A helical minibinder against UPF0235 protein D0433_08540

The binder covered several strands and adjoining loops of the bacterial UPF0235 protein D0433_08540, a surface where nonpolar side chains lay among lysines and arginines. All structures and binding effects described here were computed, not measured.

Target sequence: MSGKYIAVYVHPRARQRRIALRGENRYEVWVPEAPADGAANKAVQRLLAEALTVAPSRLALIRGHTSRKKVFQLMSA

Starting binder, the first working design: MPRMSREDFEQMRKWQLFAEQDFLNKREEFIKNGENDGDKRAEFKQDRRDFLEFARDYLEVEENYLKQLEQ

The two are predicted to dock like this:
């Protein structure tokens, strides 16, 4: 299992929550939250965790705190 | 900070290269087709900001990896 890091492109202010796989460990995510603060980041984390069937606490945002291009780290169980 | 394997660093580098190519393509499209459209100008400014932050974060990843090699 080589996919320790996960790249995400975020579409804020979306009409509904959605996630789509776009390549090896690369996703697009749609969330209704505005991009400004941590709310969008938490929404993305939760949606990604649900898609990966892991607890949200196993995903740490390590790049892109204020960017639509983000990287999360998936920690070992 | 956990140590980053060479494989993990190569993945980070791949995503940075991807972001660079994506931004160059968006810049080219903007120059050719978007300069006279206010919505396209705003979108390009956002594309620029997203890229610059992502790249800045990558340089920190790269610096930390280089320091790791100094062991």

The first variant changed E to Q at position 7 and D to G at position 22, both in the binder's first helix. E7 had no lasting contact, while D22 formed a salt bridge with target K69. The predicted verdict was neutral for binding, and the working design stood. Neither new residue engaged the target, suggesting that this bridge was dispensable.

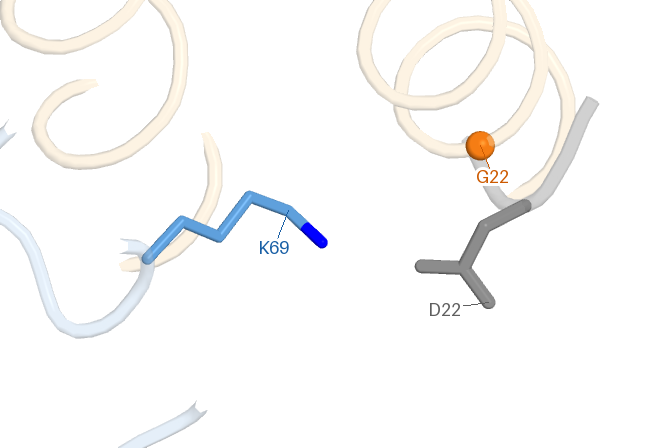
D to G at position 22 near target K69, with the old side chain gray, the new residue orange and the target's residues blue. Each close-up shows one of several predicted models, with close polar atoms joined by dashes; the text counts only contacts that most of the models share.

Next came D to N at position 8, D to Q at 50 and Y to L at 58. D8 lay against target Y5. In the second helix, D50 bonded to target S67 and R68, and Y58 rested on target R63. Predicted binding went sharply downward. No reliable bound arrangement emerged, though losing the charge pairing with R68 was one possible cause.

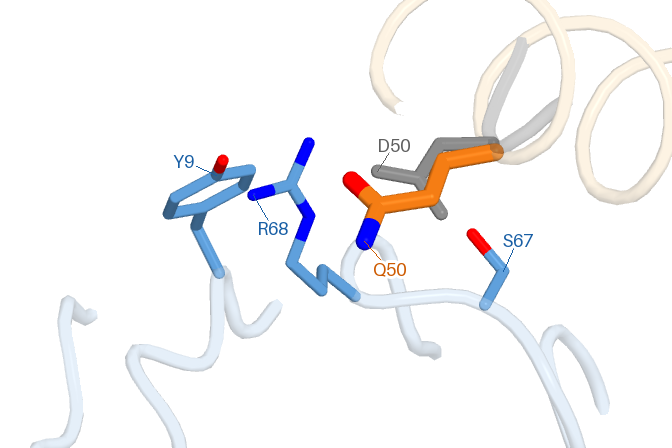
D to Q at position 50, overlaid on the earlier pose, with target Y9, S67 and R68.

The third variant changed F to I at position 18, E to K at 53 and Y to M at 58. F18, in the first helix, grazed target R26. In the second, E53 hydrogen-bonded to target T66 and S67, and Y58 leaned on target R63. In the model this looked like an improvement, and it became the working design. I18 settled against R26, K53 retained bonds to T66, and M58 only brushed target V71. Binder E60 gained a salt bridge with R63, perhaps freed by removal of the tyrosine, but no single substitution could be credited.

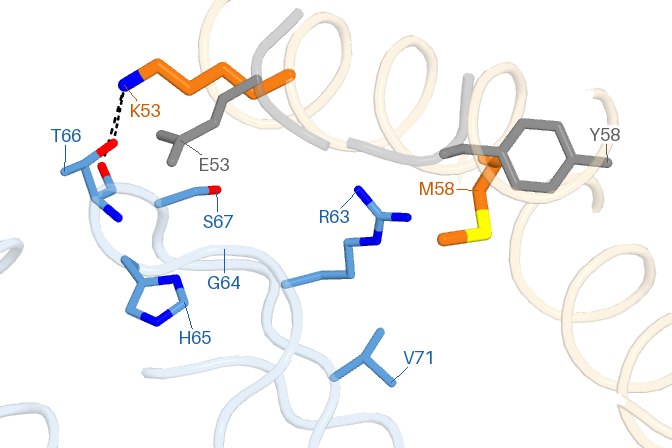
E to K at position 53 and Y to M at 58, with target R63, T66, S67 and V71.

The fourth variant combined D to E at position 8, F to W at 51 and E to L at 60. D8 touched target Y5, F51 skimmed target K69, and E60 paired with target R63. The computed verdict was strongly destabilizing for binding. The binder could not be placed with confidence, so the lost charge at 60 and added bulk at 51 were only suspects.

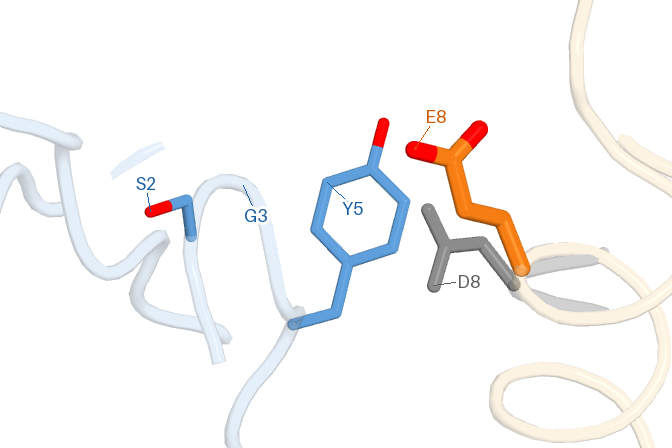
D to E at position 8, with target S2, G3 and Y5.

D to E at position 8, beside target Y5, was then joined by K to Q at 26 and D to E at 47. K26 scarcely reached target Y9, and D47 formed a salt bridge with target R68. Expected binding fell steeply. There was no dependable complex to explain why, although glutamate's extra carbon can misplace a charge that aspartate positions well.

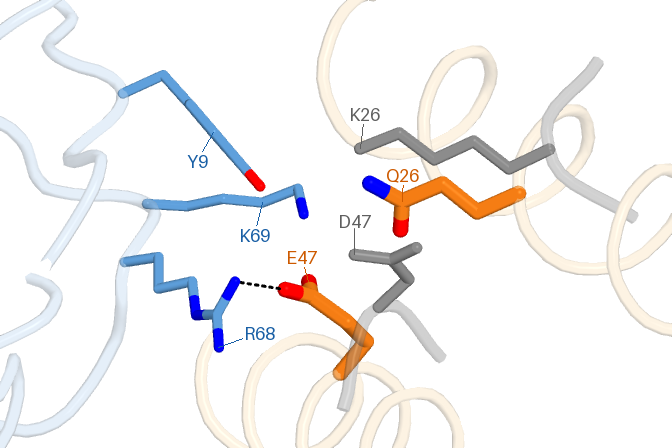
D to E at position 47 and K to Q at 26, with target Y9, R68 and K69.

The sixth variant paired D to E at position 8 with W to F at 15. Both old residues touched target Y5, and W15 also covered target I6, A7 and N25. Honestly, the prediction looked like a wash. E8 added a salt bridge to target K4, and F15 traded N25 for target R26. Since glutamate was tolerated here, the two preceding losses probably involved its companion substitutions.

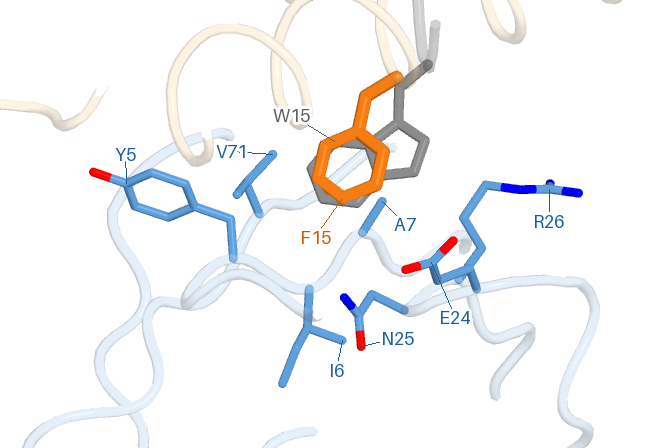
W to F at position 15, with target Y5, I6, A7, N25 and R26.

Another variant made W to F at position 15 and V to I at 61. W15 covered the same strand patch, while V61, in the second helix, lightly touched target R63. The modelled verdict was neutral for binding. F15 kept the tryptophan's partners and added target R26, and I61 packed against R63, but the extra contact brought no evident benefit.

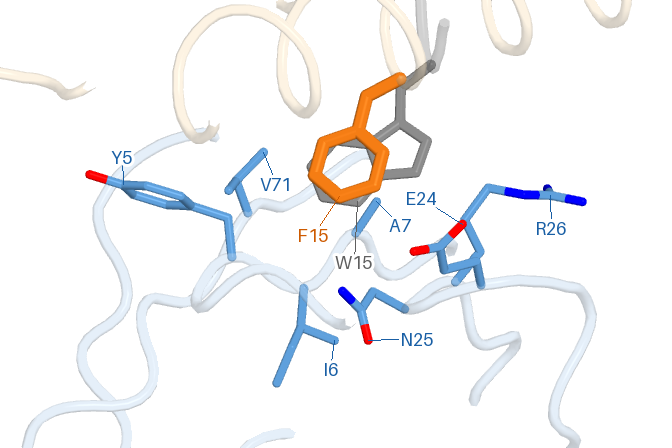
W to F at position 15, beside target Y5, A7, N25 and R26.

The eighth variant changed P to S at position 2, W to F at 15 and K to Q at 53. P2, in the opening loop, grazed target Q73, W15 lay over the target's Y5 patch, and K53 hydrogen-bonded to target T66. Predicted binding moved upward, and this became the working design. F15 again reached target R26 and binder M12 gained contact with target V71, while S2 and Q53 made no steady contacts. The bonds to T66 were apparently unnecessary, but the contacts left the source of the gain unclear.

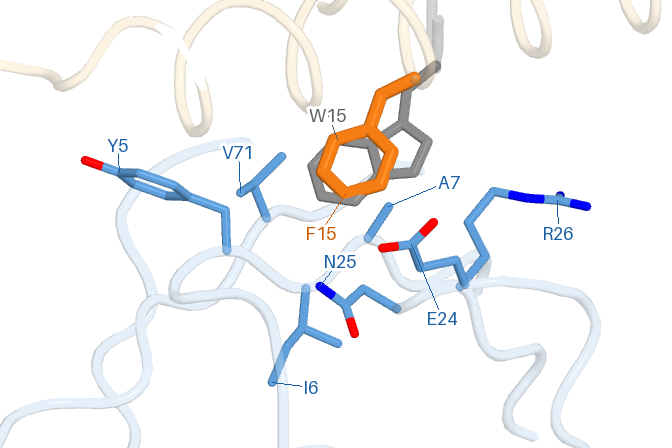
W to F at position 15, among target Y5, I6, A7, R26 and V71.

Then came A to G at position 19 and V to I at 61, where the old residues just reached target K69 and R63, respectively. The computed result looked like a draw. G19 remained marginal and I61 again lay against R63, suggesting that a little more nonpolar bulk there offered little.

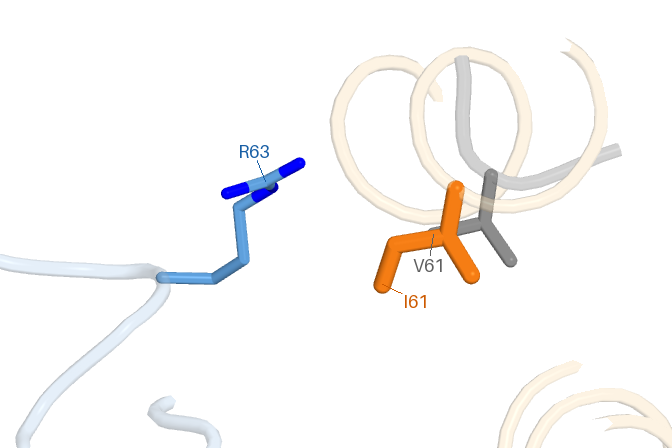
V to I at position 61, with target R63.

The tenth variant changed D to Q at position 8, A to K at 19 and D to S at 57. D8 contacted target Y5, A19 bordered target K69, and D57 rested on target R63. The predicted verdict was heavily destabilizing for binding. No trustworthy pose resulted, but removing two acids and adding a lysine plausibly suited this basic surface poorly.

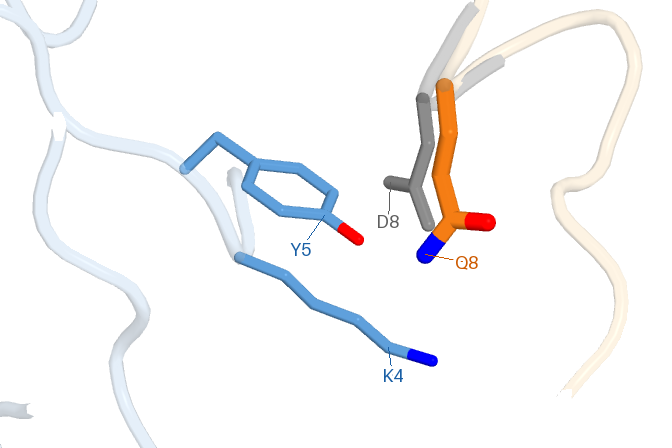
D to Q at position 8, overlaid on the earlier pose, with target K4 and Y5.

The next combined D to S at position 8, Q to F at 11 and D to Q at 57. D8 and D57 met target Y5 and R63, respectively, and Q11 brushed target loop residues E24 and N25. Modelled binding dropped a long way. With the binder's placement uncertain, the lost charges could not be separated from the added ring as causes.

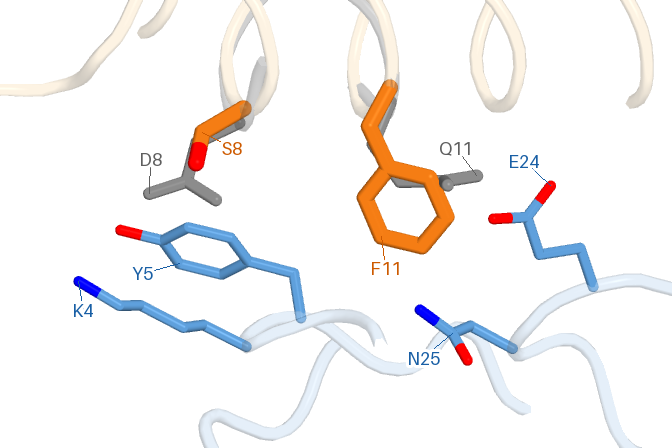
Q to F at position 11 and D to S at 8, overlaid on the earlier pose, with target K4, Y5, E24 and N25.

The twelfth variant made I to A at position 18, E to D at 43 and D to V at 50. I18 lay on target R26, E43 and D50 both formed salt bridges with target R68, and D50 also contacted target S67 and K69. The prediction looked like a large step backward. No convincing complex formed, possibly because valine could not replace the aspartate's polar bonds and alanine offered less packing.

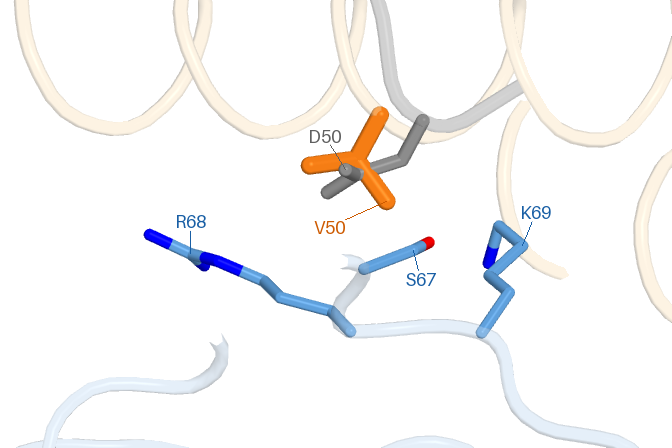
D to V at position 50, with target S67, R68 and K69.

Three first-helix substitutions followed: M to W at position 12, F to W at 15 and A to D at 19. M12 touched target Y5 and V71, F15 covered the patch between target Y5 and R26, and A19 grazed target K69. The computed verdict was neutral for binding. W12 kept methionine's partners and D19 formed a salt bridge with K69, but W15 lost R26 and binder F54 lost K69, so gains and losses may have cancelled.

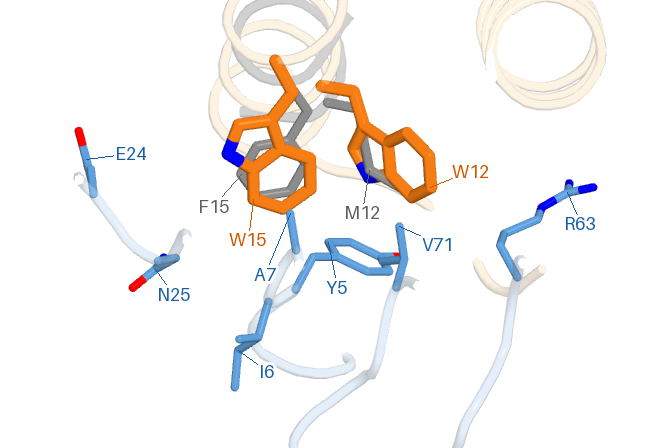
F to W at position 15 and M to W at 12, with target Y5, A7, N25, R63 and V71.

The fourteenth variant changed M to W at position 12, against target Y5 and V71, and A to D at 19, at the edge of target K69. Predicted binding rose, and this became the working design. W12 now also reached target I62 and R63, D19 paired with K69, and binder Q11 gained a hydrogen bond to the backbone of target K4, although binder E43 and D47 lost their bridges to target R68. Only position 15 differed from the preceding variant, so phenylalanine was preferred in this setting, perhaps because its smaller ring let W12 settle in.

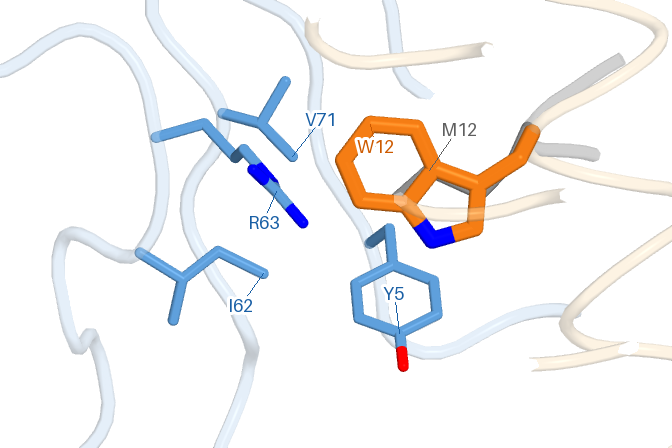
M to W at position 12, with target Y5, I62, R63 and V71.

Next were D to E at position 8, Q to Y at 11 and W to L at 12. D8 now paired with target K4, Q11 bonded to the backbone of target K4 and Y5, and W12 spanned target Y5, I62, R63 and V71. In the model this looked like a major setback. E8 lost the salt bridge, Y11 packed without the hydrogen bonds, and L12 reached only V71. Any of these losses could have contributed.

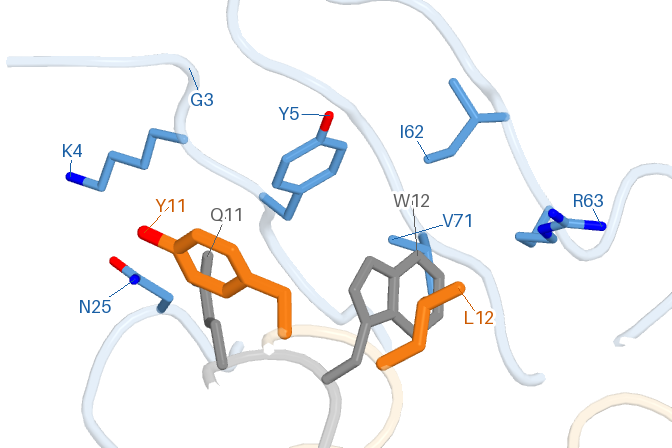
Q to Y at position 11 and W to L at 12, with target K4, Y5, I62, R63 and V71.

The sixteenth variant changed E to S at position 7 and Q to Y at 11. E7 had no regular partner, whereas Q11 held the target backbone at K4 and Y5. The predicted verdict was strongly destabilizing for binding, and no pose could be trusted. Every variant with an aromatic residue at 11 had fared badly, suggesting that a ring fitted poorly there, though none tested it alone.

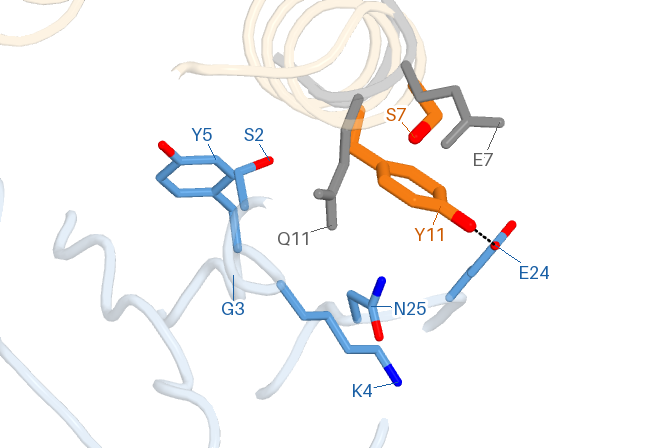
Q to Y at position 11 and E to S at 7, with target G3, K4, Y5, E24 and N25.

The best design was the fourteenth variant, predicted to bind far better than the start. It carried the new residues S2, W12, F15, I18, D19, Q53 and M58.

Final sequence: MSRMSREDFEQWRKFQLIDEQDFLNKREEFIKNGENDGDKRAEFKQDRRDFLQFARDMLEVEENYLKQLEQ

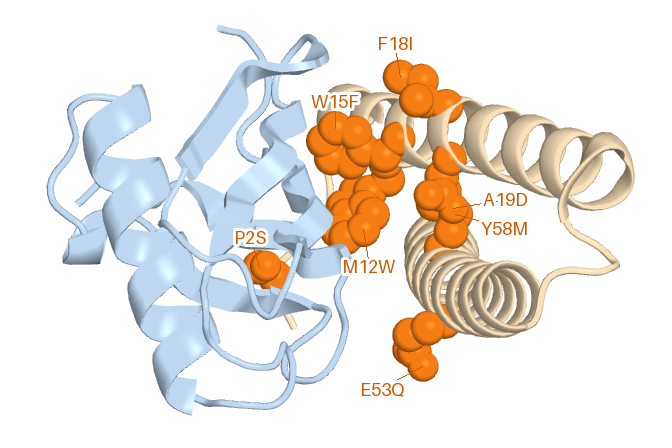
The whole final complex, with the target pale blue, the binder pale orange and side chains differing from the start as orange spheres.

The predictions favored a nonpolar center on the binder's first helix: tryptophan at 12 spanning target Y5, I62, R63 and V71, the smaller phenylalanine at 15, and isoleucine at 18 against target R26. Beside it, glutamine at 11 bonded to the target backbone. Acids met the surrounding basic residues, with binder D8 at target K4, D19 at K69, D50 against R68, and D57 and E60 at R63, while binder Q46 and F54 packed against target R68 and K69, respectively. Although the evidence came from combined substitutions, the predictions argued against rings at 11, leucine at 12, lysine at 19, and removing the acids at 8, 50, 57 or 60.